# Variants of a minibinder against a Paenibacillus LURP-one-related family protein

Target, a LURP-one-related family protein from Paenibacillus: MESTTLYFKDNFFSAGETPITDENGRTLGFLNLHGMFDSGITVTDASGTPAAGGKFRFFSNAWIVSDRYGNEIGVLKPKFAFFKQRFVYESSRHRELSIESPAFSREYVVRDYRDETVAHFRRINGMFASGAYELNNRSELSAEELITVVMGVHGIMKRQQAAAAT

Starting binder: GAEETERLAAEARELLLEFARRYAAEKGYRNPPSVKVTVFYDEDGNPTRVVFFVEVPDSDDGPIAYIAESYEELERYYEELKRRR

Co-folded model of the target and the binder:
């Protein structure tokens, strides 16, 4: 995907395919949501060729990111933090990334190991209702990998909300 | 309906607990895991969501919530658990 700014839906638990678009609505790829127990996803290019995948590790809140061949390339985990939500993405191919959001914010900042902002994303069209993400990617990660990470953040947050309600 | 959803949720809970116990044994964990299931209803009494809350006390992970938002999705989870058995 060639665009810096990307849009995609947040229907994490609904099986289906949804387009990934640029700011002009042009389809750059697809997000396939698998209604599986592990809440798996696949990100494809505009031709439908797999480029990245994500799913939860069994009995874990760790979100596994895979390459186009299904090989694990990174792990996203929630981290304890005061007065904010924090996640860390560890990869065999990249220095780690930190993802943070203030407690009352729908905006997330992605920082690299030097504490420099390399991406940001936010929920649009409302909180946790039917909505979408806007992602700006200036990192070394491909758009497909970073979209997979964003969907992992979304999935972890839904689990945390469900656990708090239980 | 509600009775059918609760029955399938209870069956899925038992399978999930079986897997959690196997996982804990494989890891050498000493404290037993647990699985709790909660069925949520709308104001008309129709099931809207089923949440499985899994605790593996010796794990570095916190509690794990698995969520089914329809009977069809719960059924898929149940069949997946059976396949993994």
């Amino acid at each position: 995907m060639e665009s810096t700014t990307l849009y995609f839906k947040d229907n994490f638990f609904s099986a289906g395919e949804t387009p990934i678009t640029d700011e002009n609505g042009r389809t750059l790829g697809f997000l396939n949501l698998h209604g599986m127990f592990d809440s798996g996803i696949t990100v494809t290019d505009a031709s439908g060729t797999p480029a990245a995948g994500g799913k939860f590790r069994f009995f874990s809140n760790a979100w596994i990111v895979s390459d186009r061949y299904g090989n694990e390339i990174g792990v996203l985990k929630p981290k304890f933090a005061f007065f904010k939500q924090r996640f860390v993405y560890e990869s065999s191919r990249h220095r780690e990334l930190s993802i943070e959001s203030p407690a009352f914010s729908r905006e997330y900042v992605v920082r690299d190991y030097r504490d420099e902002t390399v991406a940001h994303f936010r929920r649009i069209n409302g909180m946790f209702a039917s909505g979408a993400y806007e992602l700006n990617n200036r990192s070394e990660l491909s758009a497909e990998e970073l979209i997979t990470v964003v969907m992992g953040v979304h999935g972890i947050m839904k689990r945390q909300q469900a656990a708090a309600a239980t | 309906g509600a009775e059918e959803t609760e029955r399938l949720a209870a069956e899925a809970r038992e399978l999930l607990l079986e897997f959690a116990r196997r996982y804990a044994a494989e890891k050498g964990y000493r404290n037993p895991p647990s699985v709790k299931v909660t069925v949520f209803y709308d104001e008309d009494g129709n099931p809207t969501r089923v949440v499985f809350f899994v605790e593996v006390p010796d794990s570095d992970d916190g509690p794990i919530a698995y969520i089914a938002e329809s009977y069809e999705e719960l059924e898929r989870y149940y069949e997946e658990l059976k396949r993994r058995r």

All structures and binding effects described here were computed rather than measured.

## E73F and Y77V

In the binder's second helix, Glu73 grazed target Phe13, and Tyr77 rested against target Met36 and Phe37. With both changes, predicted binding stayed about level. Phe73 lay against target Phe13, Gly35 and Met36, while Val77 hardly reached the tyrosine's partners. A gain at one position may have offset a loss at the other. The starting sequence remained the working design.

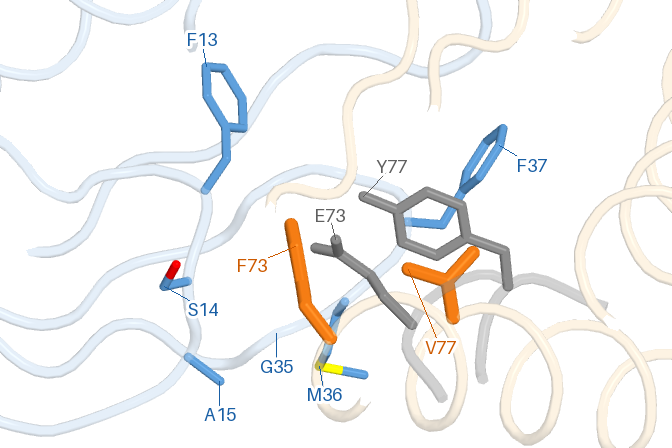
E73F and Y77V, with old side chains gray, new ones orange and target residues, including Phe13, Met36 and Phe37, blue. Here and below, any dashes link polar atoms that lie close in one sampled model; the text goes by what most predictions agree on, which may be fewer bonds.

## F19L and E73Q

Binder Phe19, in the first helix, touched target Phe59, and binder Glu73 lightly brushed target Phe13. Introducing F19L and E73Q brought a large improvement in predicted binding. Leu19 reached both Phe58 and Phe59 of the target, and Gln73 met target Phe13 and hydrogen-bonded to its backbone, although binder Glu69 lost its salt bridge to target Lys158. An amide can donate a hydrogen bond where a carboxylate cannot, which may have helped, but neither change was tested alone. Both entered the working design.

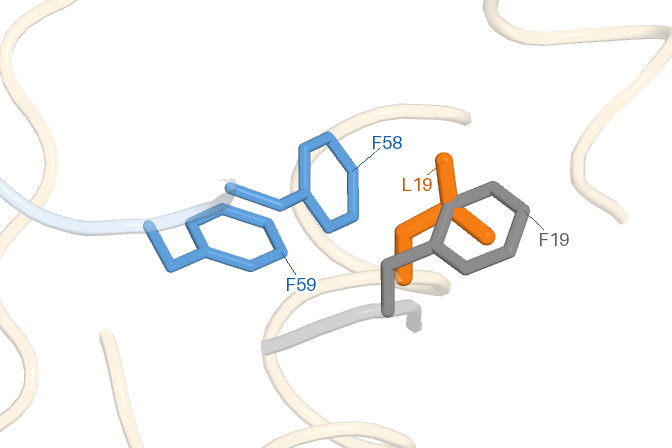
F19L beside target Phe58 and Phe59.

## V56F and E80Y

Binder Val56, in a loop, had no stable target contact, while Glu80, in the second helix, touched target Phe37 and hydrogen-bonded to its backbone. The sequence containing V56F and E80Y was predicted to bind more tightly. Phe56 joined the side chains around target Phe59, and Tyr80 lay against target Phe37 without the hydrogen bond. Either new ring may have helped by covering a target phenylalanine. Both changes were carried forward.

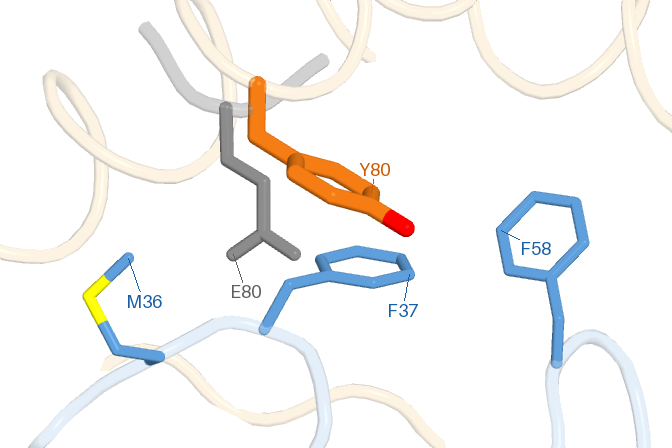
E80Y with target Met36, Phe37 and Phe58.

## I67Q and E69Q

Ile67, on the binder's third strand, contacted target Phe13 and Ala162, and Glu69, in the following loop, also touched that phenylalanine. The computed change in binding for this pair was essentially nil. Both glutamines still met target Phe13, and Gln67 exchanged the alanine contact for a hydrogen bond to the backbone of target Lys158, possibly an even trade. Neither change was kept.

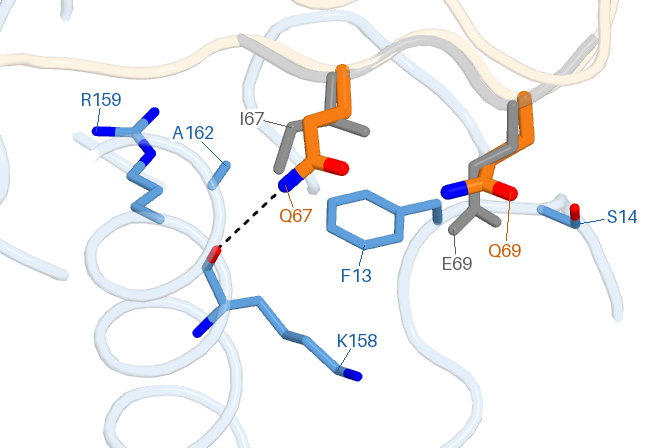
I67Q and E69Q near target Phe13, Lys158 and Ala162.

## Q73H and Y80W

Binder Gln73 hydrogen-bonded to the backbone of target Phe13, and binder Tyr80 leaned on target Phe37. For Q73H with Y80W, the predicted verdict on binding was unfavorable. His73 retained the hydrogen bond and rested on target Phe13, while Trp80 spread across target Met36, Phe37 and Phe58. These broader contacts did not explain the decline. The working design stood.

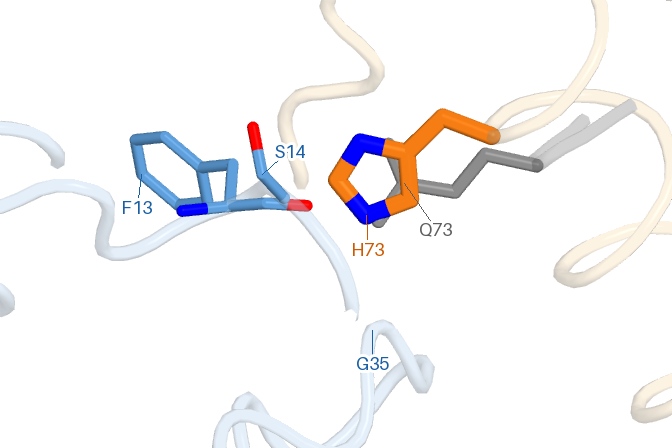
Q73H with target Phe13, Ser14 and Gly35.

## Y77V

Binder Tyr77 sat against the target loop residues Met36 and Phe37. With valine there as the only change, the variant was predicted to bind far more weakly than the working design. Val77 touched target Phe37 but no longer Met36, and a new contact between binder Phe40 and target Ala165 did not compensate. Valine was probably too short to fill the site, a cost that Phe73 may have masked in the earlier pairing. Tyr77 stayed.

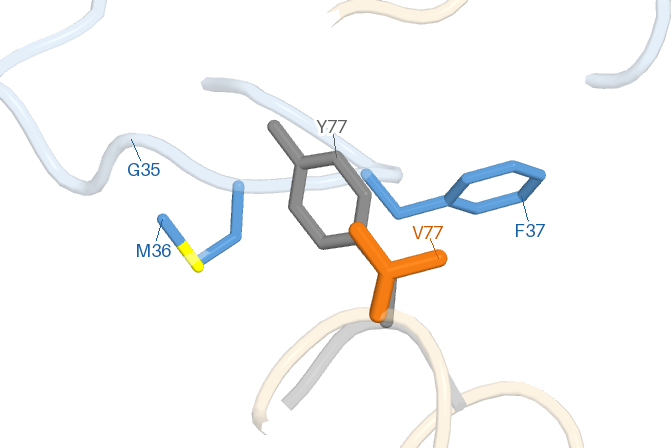
Y77V facing target Gly35, Met36 and Phe37.

## Y66E and R84F

Tyr66, on the binder's third strand, contacted target Phe37 and Phe59 and hydrogen-bonded to the latter's backbone. Binder Arg84, late in the second helix, touched target Phe58. With Y66E and R84F, predicted binding fell steeply. Glu66 kept target Phe37 and formed a salt bridge with target Arg159 but lost both links to Phe59, while Phe84 still met target Phe58. Removing a ring that bridged two target loops was the likelier cause, though it was not isolated. The variant was set aside.

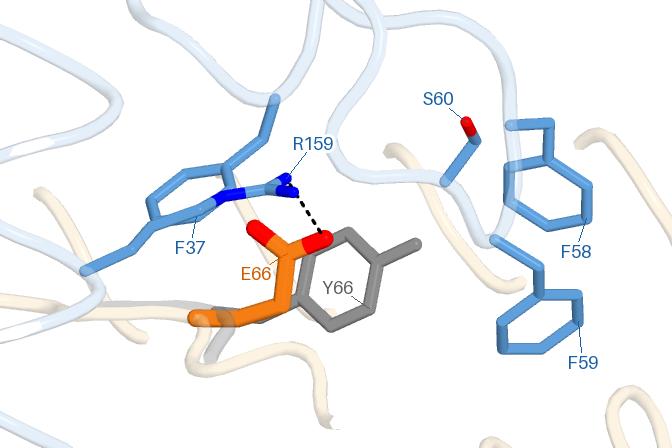
Y66E among target Phe37, Phe59 and Arg159.

## E14D and E69P

Binder Glu14, in the first helix, made no lasting target contact, whereas the binder's loop residue Glu69 touched target Phe13. Introducing E14D and E69P gave a decline in modelled binding. Asp14 remained out of contact, and Pro69 met target Met36 instead. Binder Gln73 and Arg76 lost their hydrogen bonds to the target backbone, and binder Tyr77 lost target Met36. The rigid proline may have displaced the adjoining helix. Neither change was adopted.

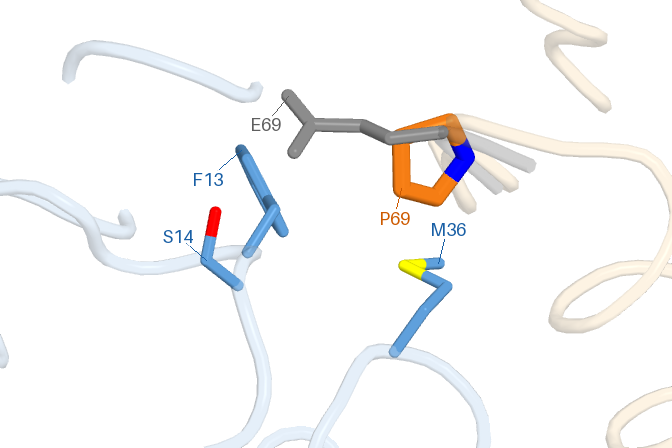
E69P with target Phe13, Ser14 and Met36.

## I67V and Y80R

Binder Ile67 spanned target Phe13 and Ala162, and binder Tyr80 covered target Phe37. The sequence carrying I67V and Y80R was predicted to bind more loosely. Val67 reached only target Phe13, and Arg80 left target Phe37 for a salt bridge with target Asp38. Each change gave up a nonpolar contact, which the charge pair apparently did not repay. The working design was unchanged.

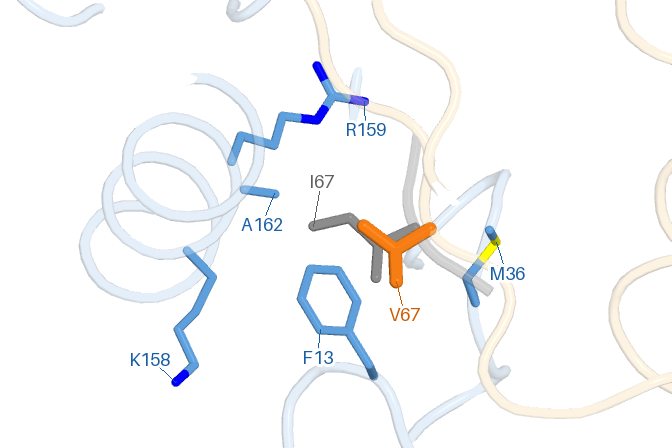
I67V near target Phe13, Lys158 and Ala162.

## E69P

Binder Glu69, which lay against target Phe13, was changed to proline on its own. The computed effect on binding was a large decrease. Pro69 again moved to target Met36, and binder Gln73, Arg76 and Tyr77 lost the same contacts as before. Proline alone was thus enough for the disruption, probably by constraining the loop that leads into the second helix. The contacts did not show why the decline had been milder alongside E14D. Glu69 was retained.

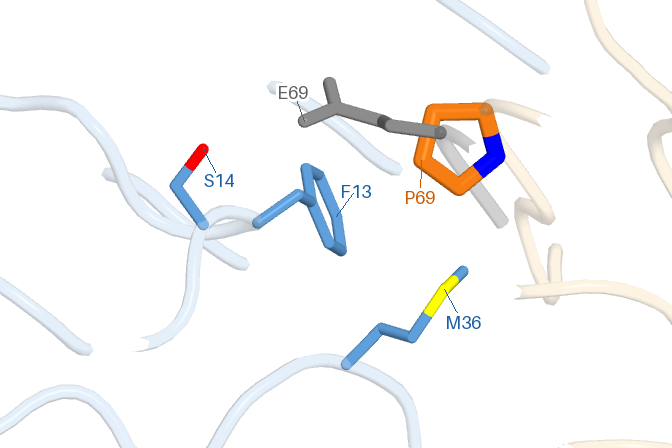
E69P beside target Phe13, Ser14 and Met36.

## T5V and Y77F

Thr5, in the binder's first helix, had no consistent target partner, and binder Tyr77 contacted target Met36 and Phe37. The prediction for binding with T5V and Y77F was unfavorable. Val5 stayed clear of the target, and Phe77 held only target Phe37. Binder Arg76 lost its hydrogen bond to target Gly35, and binder Leu81 lost target Phe37, although binder Tyr66 and Tyr80 gained target Phe58. The tyrosine hydroxyl may have helped seat the helix, but an effect of T5V could not be excluded. Both changes were dropped.

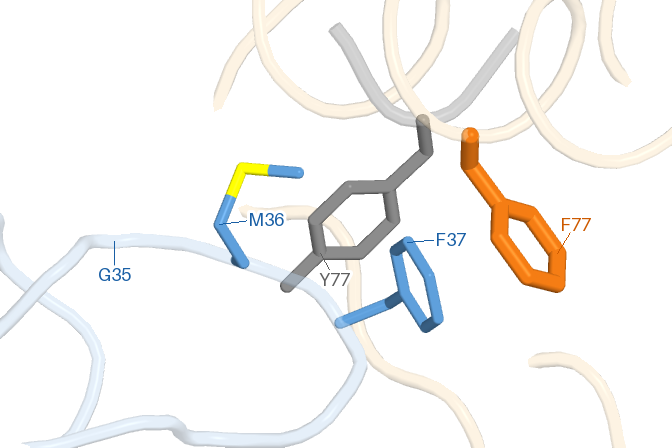
Y77F with target Gly35, Met36 and Phe37.

## Y23I and L81W

Tyr23, in the binder's first helix, touched target Phe59, and Leu81, in its second, touched target Phe37. The variant with Y23I and L81W was expected to bind more weakly than the working design. Ile23 kept its partner, but Trp81 turned to target Phe58, and binder Tyr66 also lost target Phe37. Poorer coverage of that ring was a plausible cause, though the two changes were not separated. Neither was kept.

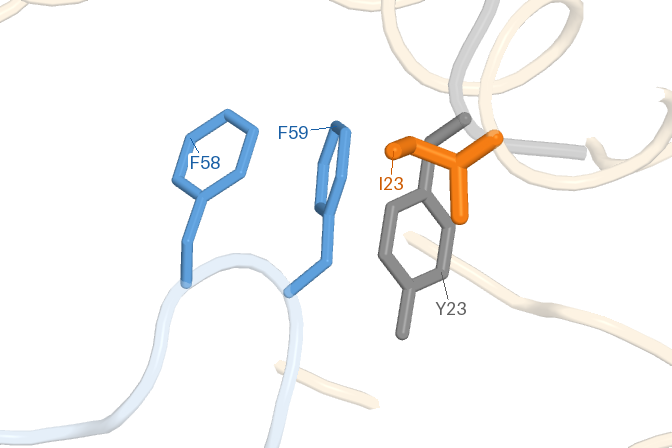
Y23I next to target Phe58 and Phe59.

## F53V and Y77F

Phe53, on the binder's second strand, contacted Ala163 in a target helix, and binder Tyr77 lay on target Met36 and Phe37. With F53V and Y77F, predicted binding held roughly steady. Val53 kept the alanine contact, while binder Thr38 and Phe40 gained contacts at the target's C-terminal end. Phe77 again lacked target Met36, and binder Tyr66 no longer rested on target Phe59. Gains and losses may have cancelled, and the working design stayed as it was.

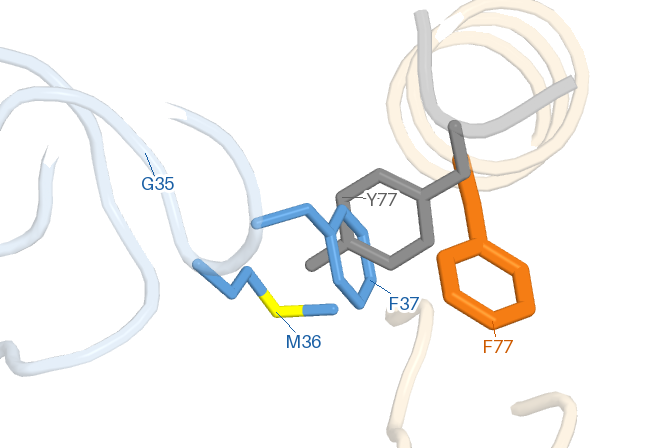
Y77F alongside target Gly35, Met36 and Phe37.

## F53V

Binder Phe53, against target Ala163, was replaced with Tyr77 left in place. Introducing F53V alone improved predicted binding. Val53 still touched the alanine, and binder Thr38, Phe40 and Val51 all gained contact with target Thr166. The smaller side chain, well suited to a strand, probably let the end of the target helix settle closer to the binder's sheet. The result also suggested that Y77F had erased this benefit in the preceding variant. F53V joined the working design.

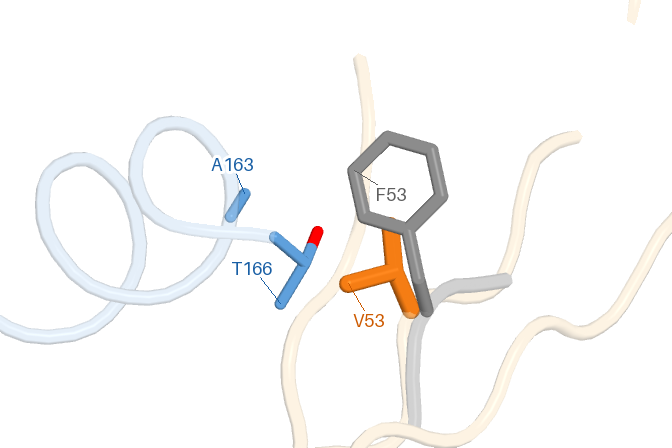
F53V with target Ala163 and Thr166.

## F56I and R84F

Binder Phe56 touched target Phe59, and binder Arg84 touched target Phe58. The computed difference in binding for F56I with R84F was negligible. Ile56 preserved its contact, Phe84 had no stable partner, and binder Asp61 gained hydrogen bonds to target Ser60 and Asn61. An aliphatic side chain seemed adequate at position 56, and the tolerance of R84F here pointed further to Y66E as the cause of that earlier pair's decline. Neither change was carried forward.

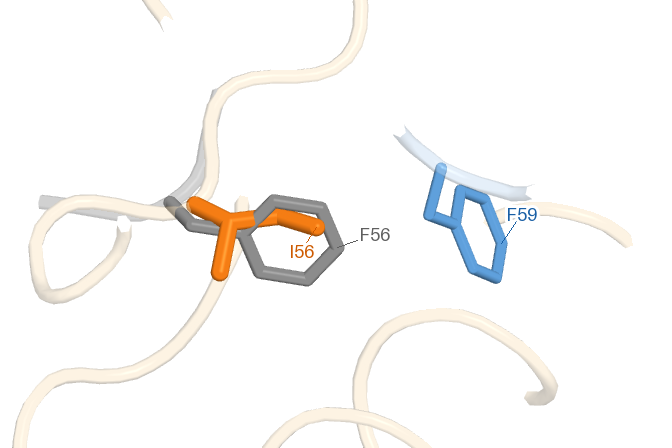
F56I beside target Phe59.

## Y77W

Binder Tyr77, still against target Met36 and Phe37, was enlarged to tryptophan. The modelled verdict on binding was unfavorable. Trp77 contacted target Phe37 and Phe58 but not Met36. Binder Glu69 and Gln73 lost hydrogen bonds to target Ser14 and Gly35, respectively, and binder Tyr80 lost target Phe37. Like valine and phenylalanine, tryptophan failed to maintain the methionine contact, suggesting that tyrosine's particular fit mattered more than bulk. Tyr77 was kept.

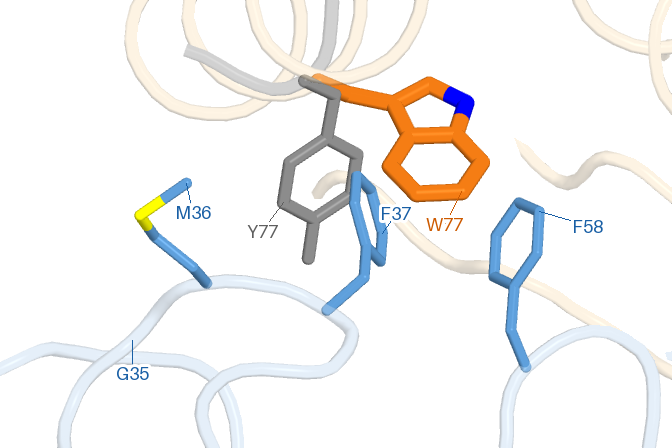
Y77W with target Gly35, Met36, Phe37 and Phe58.

## D61L and I64Q

The backbone of binder Asp61, in a loop, hydrogen-bonded to target Asn61, and binder Ile64, on the third strand, contacted target Phe59 and Ser60. With D61L and I64Q, the variant was predicted to bind far more weakly than the working design. It could not be placed reliably on the target, so no new contacts could be assigned. A polar glutamine beside target Phe59, or a binder loop reshaped by leucine, might have been responsible. Neither change was adopted.

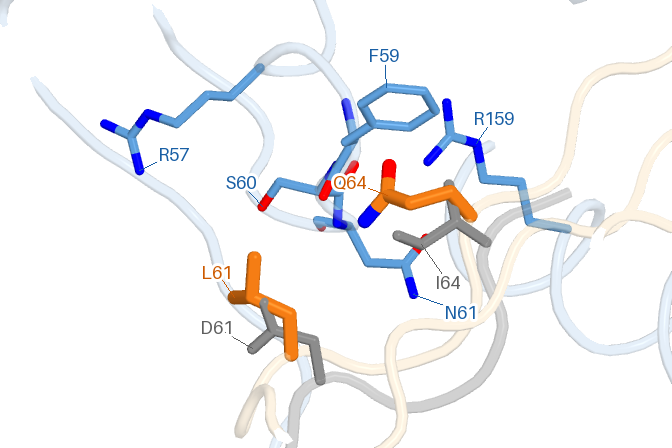
I64Q and D61L, laid onto the earlier design's pose, near target Phe59, Ser60 and Asn61.

## The final design and what this target wants

The best design carried F19L, F53V, V56F, E73Q and E80Y. It was predicted to bind far better than the start, with a confidently modelled interface.

Final binder: GAEETERLAAEARELLLELARRYAAEKGYRNPPSVKVTVFYDEDGNPTRVVFVVEFPDSDDGPIAYIAESYEQLERYYEYLKRRR

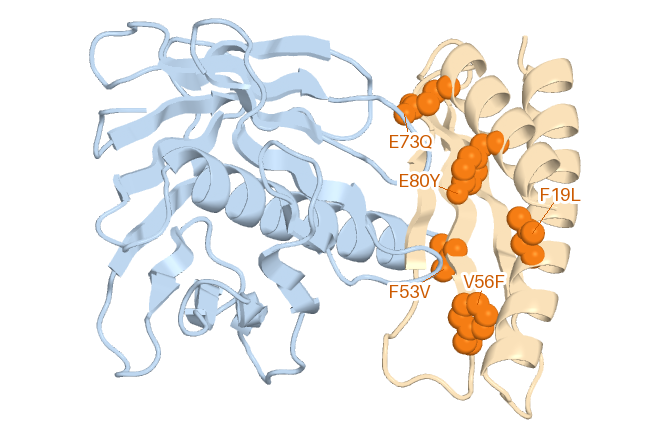
The whole final complex, with the target pale blue, the binder pale orange and side chains that differ from the start as orange spheres.

The predictions favored nonpolar cover for the phenylalanines in the target's loops. Binder Leu16, Leu19, Ala20, Tyr23, Val54, Phe56 and Ile64 surrounded target Phe59, while binder Tyr77, Tyr80 and Leu81 covered target Phe37. Binder Tyr66 linked the two patches, and tyrosine was preferred at binder position 77, where it also reached target Met36.

Near target Phe13, the favored binder had Ile67, a residue other than proline at 69, and a neutral hydrogen-bonding glutamine at 73. Opposite target Ala163, a small valine at binder position 53 was preferred to phenylalanine, apparently giving the sheet access to target Thr166.

The predictions disfavored proline at binder position 69 and variants with tryptophan at 77, 80 or 81. They also went against the D61L and I64Q pair, and against variants that traded the binder's aromatic contacts at 66 or 80 for salt bridges. Many of these changes came in pairs, so the firmest predicted preferences were those isolated at binder positions 53, 69 and 77.